# Designing a nanobody against a glutaredoxin-like protein

The target is a glutaredoxin-like protein, or possibly one domain of it: MSTNRRILTKKTENISNFINNYHSDVINEVEESITNNRVVVVGMAYNPHVSKVNKVLGEQGVQFKYLEYGSYFSMWSQRLSIKMFTGFPTYPQVFVDGTLIGGCDDTIKELNEGTLFNDLKKK

The starting nanobody, numbered sequentially along its chain: QVQLQESGGGLVQPGGSLRLSCAASGSLTSSSVVGWYRQAPGKQREPVAISDGRGKTEYAEPVKGRFTISRDNAQNKVYLQMNSLKPEDTAVYYCWLWDKDRLEESWGQGTQVTVSS

Structure prediction before any mutation:
Amino acid sequence: MSTNRRILTKKTENISNFINNYHSDVINEVEESITNNRVVVVGMAYNPHVSKVNKVLGEQGVQFKYLEYGSYFSMWSQRLSIKMFTGFPTYPQVFVDGTLIGGCDDTIKELNEGTLFNDLKKK
Amino acid sequence: QVQLQESGGGLVQPGGSLRLSCAASGSLTSSSVVGWYRQAPGKQREPVAISDGRGKTEYAEPVKGRFTISRDNAQNKVYLQMNSLKPEDTAVYYCWLWDKDRLEESWGQGTQVTVSS
């Protein structure tokens, strides 16, 4: 178990079915992307942190797949579904080898101080 | 950093119109995303309208069809035409600019819009 966040498990069948189907096409796309790509950025239009992380990854020569789900004005429910799936409450959400590493600041810290990107950077 | 100055706010009756203007101290380019946010008393600041540098606009649902954002890159100005105003549009309206290439975000000081009979 990688987290200790409590998740309510007692739900009616009807509500469980609703949750299981809530934008499941979006969740399938995210899961497929993190399976097929070493680095994935999930974000939204007009978000400065998303743009910053994409720029920094590009400057470091890191290849990544970018998934964009709407803006502050659209696709609210799809982005909510992704947050429910990952448990991470903000965008961007960055994945390396299928592992959520966090948002923009977390990614920059990992690039500068960590090892997850070591074989992904180009000089 | 680009400085932003709003003008055009005021008191208006329901059903009336106002045009907000925002002057930017620097150049607006195709990398400049501009917009308007608003904040009513006791509420969080919320987006109202956005215009990207390629001509795409987006609007919050409560203002669709009533508000129009426009930009004049040659004059470094951003506008919000507000028609059919309602009391729930009462708020401080903030000009917002984000430059995708420079990673710079700027806010204006706000202009008060009050819609009251």

All structures and binding outcomes here are computed predictions, and none has been measured.

## Candidate 1

Q: What does W96L, in the binder's CDR3, do to the starting design?

A: It is expected to hurt. Leucine keeps the position hydrophobic but removes a broad aromatic ring. Neither design is placed reliably on the target, so contacts cannot explain the difference. The starting design remains the parent, the best so far.

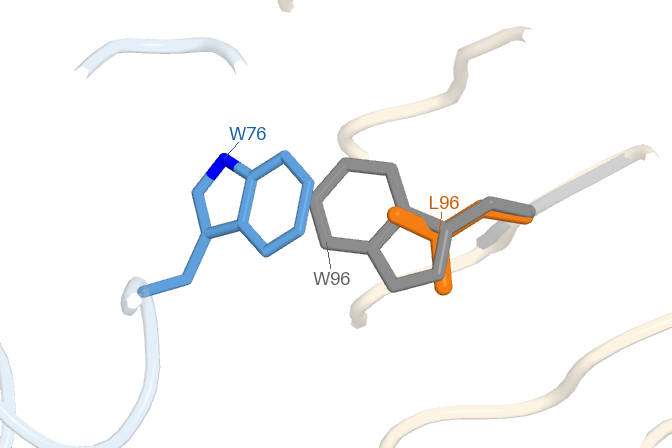
W96L near target W76, with the old binder laid onto the new pose (old side chain gray, new one orange, target residues blue). These views use one predicted model apiece and draw its polar contacts as dashes; the discussion ignores those that don't recur across predictions.

## Candidate 2

Q: How does the CDR2 mutation E58Y fare?

A: Predicted binding is reduced. An acidic side chain becomes a neutral aromatic one, but both poses are too uncertain to show why that matters. The binder keeps E58.

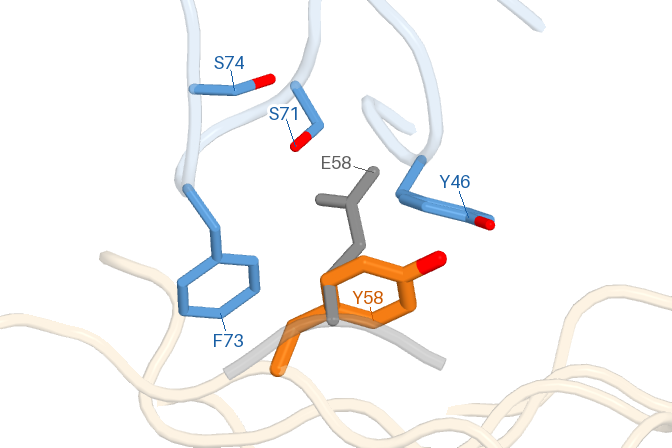
E58Y with target Y46, S71, F73 and S74.

## Candidate 3

Q: What happens when I50M and Y59S in CDR2 are combined with K100Q in CDR3?

A: The candidate comes out ahead in the prediction. Where the parent had no dependable pose, binder M50 now packs against target Y46, Y72 and F73. Binder S59 grazes target F73, and binder Q100 hydrogen-bonds to target S51.

Methionine's flexible, nonpolar chain plausibly suits this group of aromatic rings, although no single mutation can take the credit. All three carry forward.

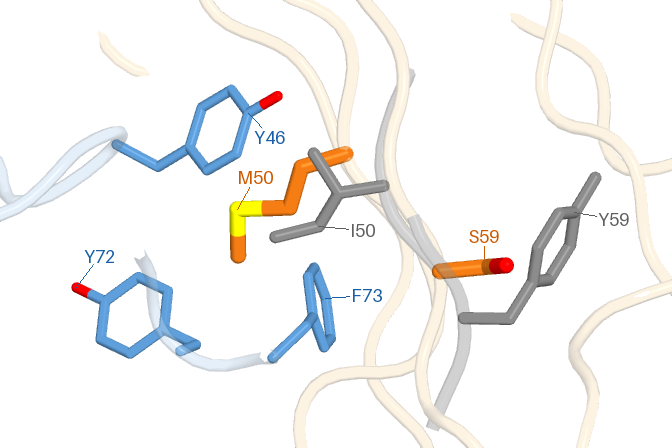
I50M and Y59S with target Y46, Y72 and F73.

## Candidate 4

Q: What is the effect of S51N in the binder's CDR2?

A: It is predicted to be deleterious. The serine has no consistent contact with the target, yet with asparagine the pose becomes uncertain. The larger side chain may disturb the loop itself. The parent is retained.

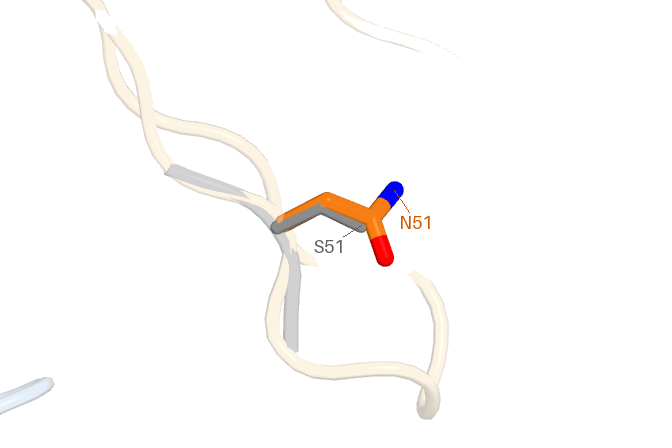
S51N laid onto the parent's pose, with no target residue close enough to be drawn.

## Candidate 5

Q: How does W98L in CDR3 compare with the parent?

A: Predicted binding is improved. Binder W98 lies against target P48 and S51 and hydrogen-bonds to that serine, whereas leucine keeps only the P48 contact. Elsewhere, the backbone of binder D101 gains a hydrogen bond to target K55, and binder E105 meets target P48.

The smaller residue may let CDR3 settle differently against the target's helix, offsetting the lost bond. L98 joins the parent.

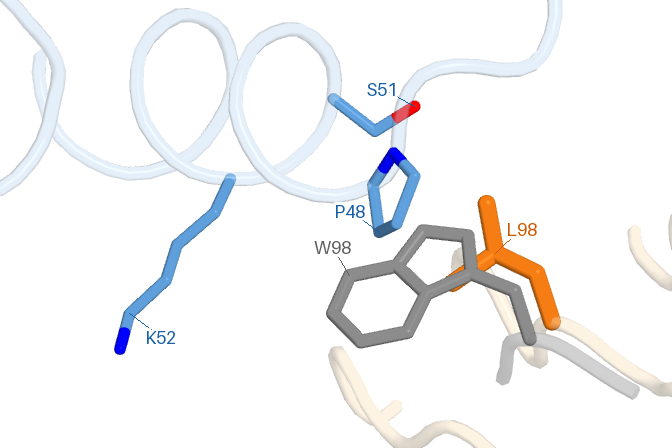
W98L with target P48, S51 and K52.

## Candidate 6

Q: What follows from W96T in CDR3?

A: This candidate falls behind in the prediction. Binder W96 only brushes target Y46 and P48, but with the small, polar threonine there is no reliable pose. Since leucine also fared worse here, the large ring may help support the binding surface. W96 stays.

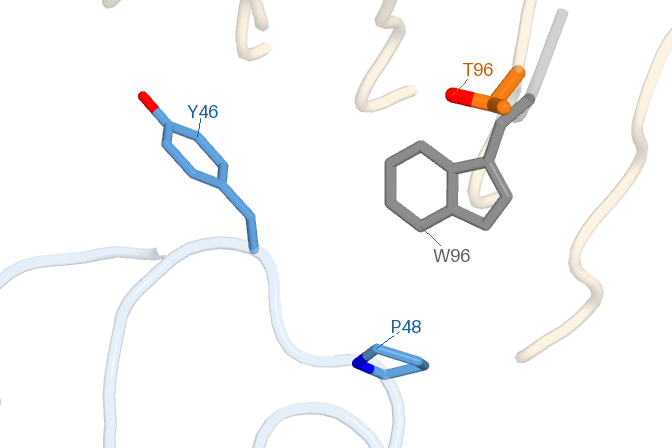
W96T with target Y46 and P48.

## Candidate 7

Q: What do S59G in CDR2 and L103R in CDR3 do together?

A: They are expected to hurt badly. In the parent, binder S59 lightly touches target F73, and binder L103 rests against target K52 and K55. The candidate has no trustworthy pose.

Leucine can pack along the nonpolar stems of lysines, whereas arginine would bring positive charge close to their charged tips. Glycine could also loosen CDR2, so the cause is not isolated. Neither mutation is kept.

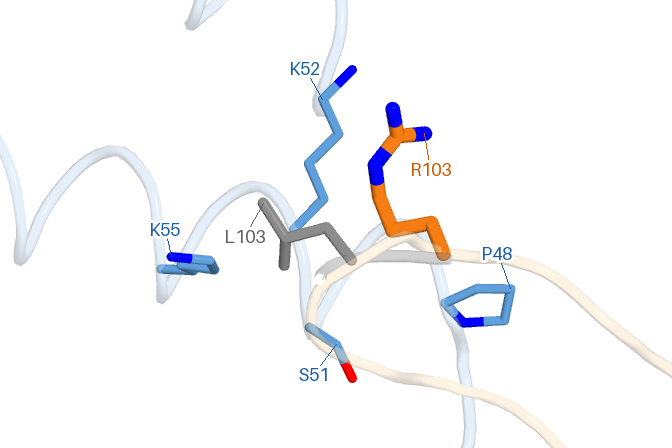
L103R with target P48, S51, K52 and K55.

## Candidate 8

Q: What does V33W in CDR1 change?

A: Predicted binding is greatly improved. Valine contacts only target Y46, while tryptophan reaches both Y46 and S51 on the target. Binder D52 also comes to lie against target Y46, though binder E58 loses its packing on that tyrosine and binder E105 leaves target P48.

The broad indole ring probably covers surface that valine is too short to reach. W33 is carried forward.

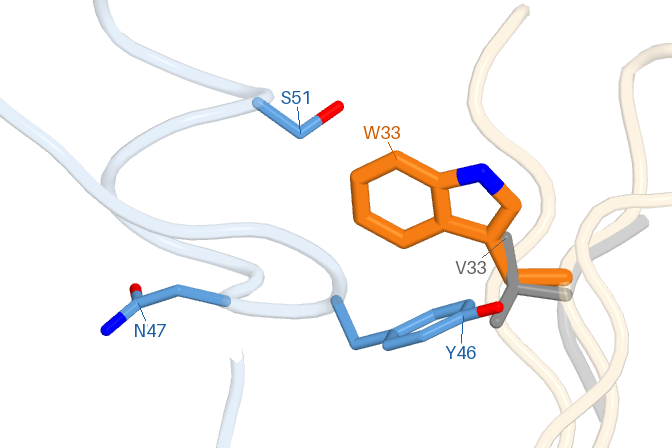
V33W with target Y46, N47 and S51.

## Candidate 9

Q: How does the pair W33I in CDR1 and S59P in CDR2 fare?

A: It lands far behind the parent in the prediction. The parent sets W33 against target Y46 and S51, with S59 skimming target F73, but the candidate cannot be placed with confidence.

Isoleucine is branched and compact like the earlier valine, so it may give up tryptophan's reach. Proline could also strain the backbone, and the two effects cannot be separated. The parent stands.

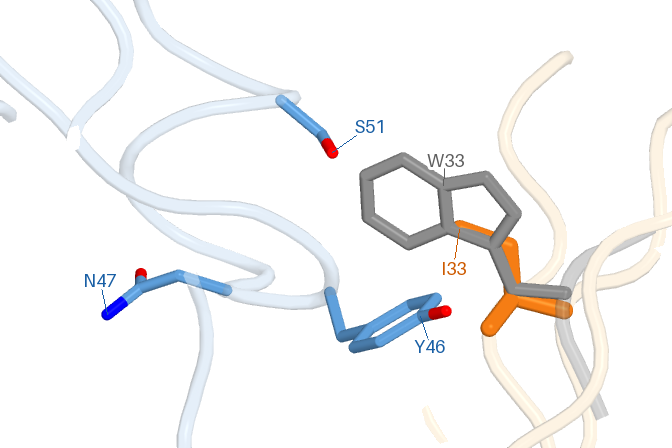
W33I with target Y46, N47 and S51.

## Candidate 10

Q: What about S59T alone, in CDR2?

A: Predicted binding is essentially unchanged. Serine and threonine both make only marginal contact with target F73. Threonine keeps the hydroxyl, and its extra methyl group appears to add little. The binder keeps S59.

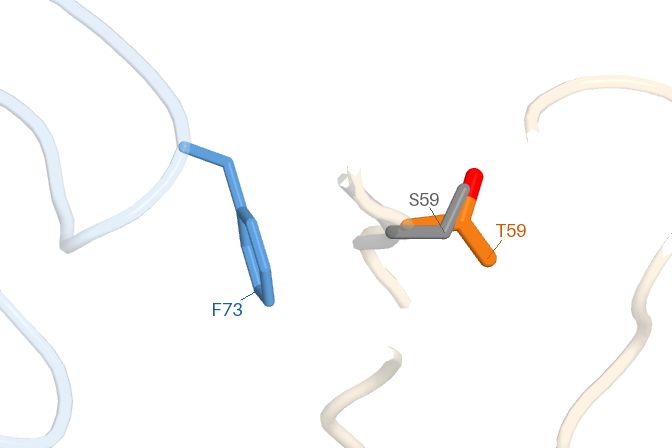
S59T with target F73.

## Candidate 11

Q: What happens with S51L in the binder's CDR2?

A: It is predicted to be strongly deleterious. Leucine, like the serine it replaces, just grazes target Y46, so contacts do not explain the drop. Polar asparagine and nonpolar leucine have both fared worse, which suggests limited room at this position. Serine is retained.

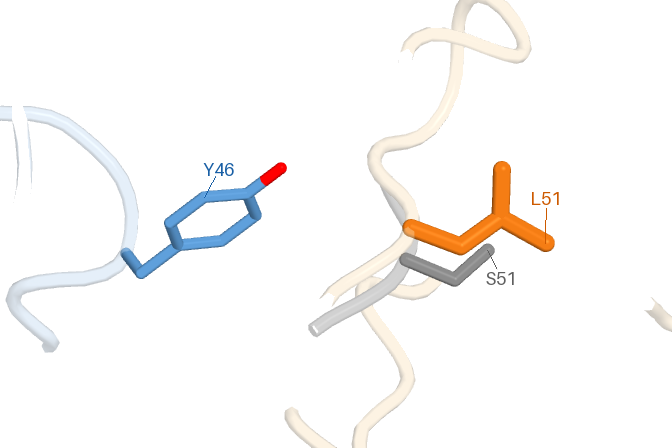
Binder S51L with target Y46.

## Candidate 12

Q: How does D52V, next along CDR2, compare?

A: Predicted binding is sharply reduced. Binder D52 packs against target Y46, and with valine the pose is no longer dependable. A more hydrophobic residue does not automatically suit an aromatic neighbour. Aspartate's shape or polarity may help hold the loop in position, and it stays.

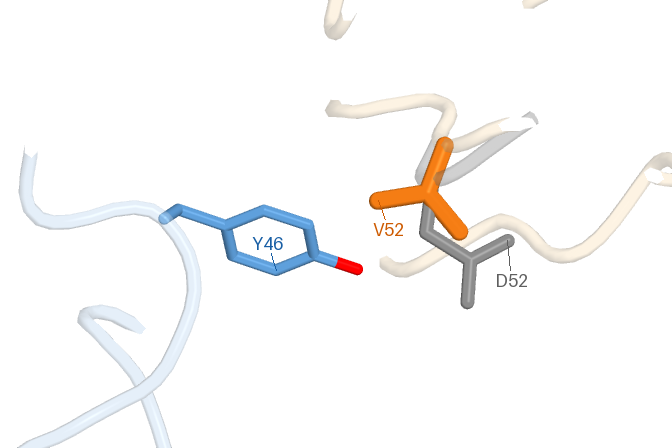
D52V with target Y46.

## Candidate 13

Q: What is the result of L98W together with Q100R, both in CDR3?

A: The pair is expected to help. Leucine contacts only target P48, while the restored tryptophan also packs against target S51 and hydrogen-bonds to it. Binder position 100 gives up its own bond to that serine, with arginine only brushing target S51 and K55. Binder W33 gains contact with target N47, and binder W96 now sits firmly against target P48.

Leucine was favored at position 98 in candidate 5, but the binder now carries W33 and R100. The preference may depend on those neighbours, or arginine may supply the gain. Both mutations enter the parent.

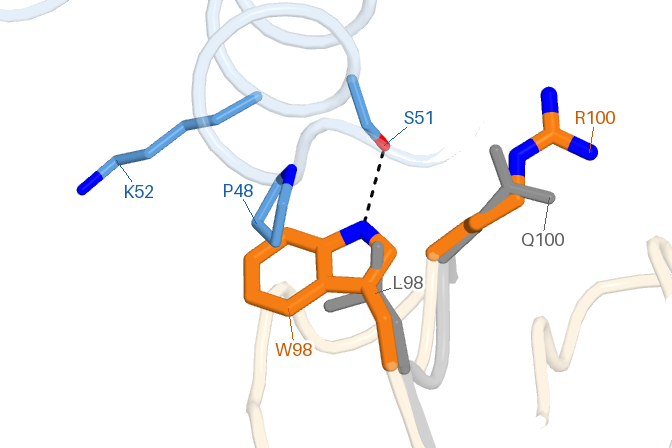
L98W and Q100R with target P48, S51 and K52.

## Candidate 14

Q: What do M50W and S59Y in CDR2 do alongside W96I in CDR3?

A: The candidate is far inferior by the predicted score, and its pose is uncertain. In the parent, M50 meets target Y46, Y72 and F73, S59 grazes target F73, and W96 lies against target P48.

Two bulky rings may crowd the target's aromatic patch, while isoleucine removes a ring that was also favored over leucine and threonine. Any of these could contribute, and none is kept.

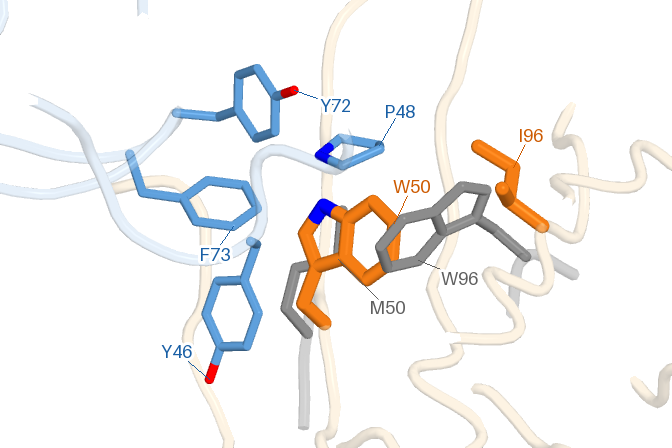
M50W and W96I with target Y46, P48, Y72 and F73.

## Candidate 15

Q: How do M50D in CDR2 and W98V in CDR3 fare together?

A: They come out far behind in the prediction, with no reliable pose. Aspartate would put a charge where methionine packs against target Y46, Y72 and F73. Valine is much shorter than tryptophan, which covers target P48 and S51, and it cannot make the same hydrogen bond to that serine. Either change could be costly, and the parent is unaltered.

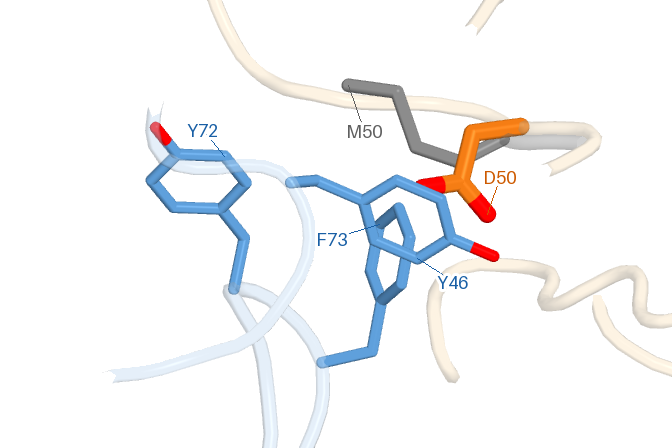
M50D laid onto the parent's pose, with target Y46, Y72 and F73.

## Candidate 16

Q: What does W98M in CDR3 do on its own?

A: It is expected to hurt. Methionine keeps the contact with target P48 but loses both the packing and the hydrogen bond at target S51. Binder E105 gains packing on target P48, while binder W96 loses it.

With W33 and R100 present, the indole's shape and NH donor seem to offer more than a flexible nonpolar chain. W98 remains.

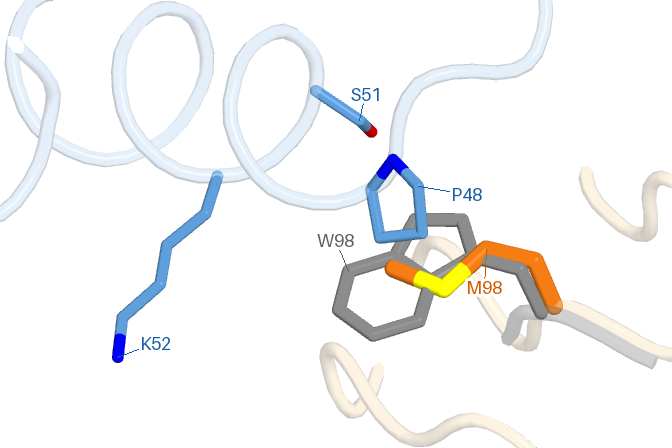
W98M with target P48, S51 and K52.

## Candidate 17

Q: What is the effect of S51G in the binder's CDR2?

A: It is predicted to be about neutral. Glycine, like serine, makes only slight contact with target Y46. The hydroxyl appears dispensable, which fits a need for small size at this position. The parent keeps its serine.

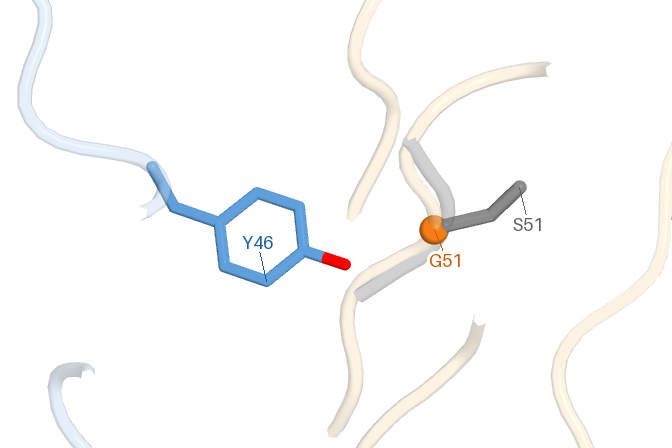
Binder S51G with target Y46.

## What the target wants from a binder

The best design is candidate 13, which differs from the start by V33W, I50M, Y59S and K100R. It has a confidently modelled interface and comes out far ahead of the start in the prediction.

Its sequence is: QVQLQESGGGLVQPGGSLRLSCAASGSLTSSSWVGWYRQAPGKQREPVAMSDGRGKTESAEPVKGRFTISRDNAQNKVYLQMNSLKPEDTAVYYCWLWDRDRLEESWGQGTQVTVSS

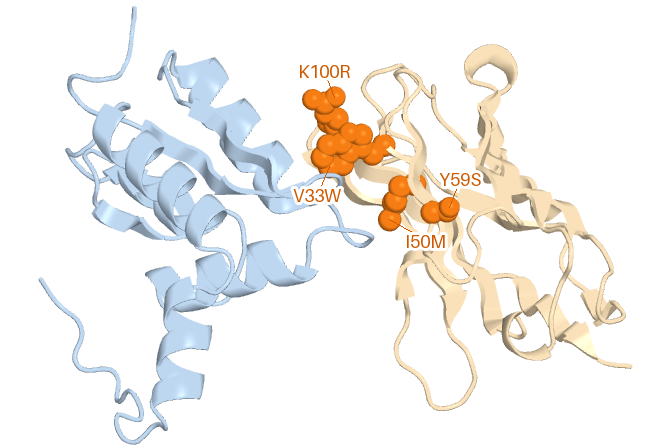
The final complex, with the target pale blue, the binder pale orange and side chains that differ from the start shown as orange spheres.

On the target's loops, the predictions favor packing around the aromatic Y46, Y72 and F73. Flexible, nonpolar binder M50 meets all three, though it is never tested alone. Binder W33, the clearest single gain, spreads its large ring over target Y46, N47 and S51, and aspartate is preferred to valine at binder position 52, beside target Y46. In the binder's framework, P47 contacts target Y72 and F73, and A60 contacts target F73. Binder E58 also packs against that phenylalanine and hydrogen-bonds to target S71.

Along the target's helix, the predictions favor tryptophans at binder positions 96 and 98 against target P48. W98 also bonds to target S51, although its advantage appears to depend on its neighbours. Binder L103 supplies a nonpolar partner for target K52 and K55.

The predictions favor keeping binder position 51 small, as serine or glycine, and accept serine or threonine at 59. They argue against larger residues at binder 51 and smaller ones at 96. Evidence from combined mutations also cautions, less firmly, against charge or great bulk at binder 50, shrinking 33, glycine, proline or tyrosine at 59, and positive charge at 103.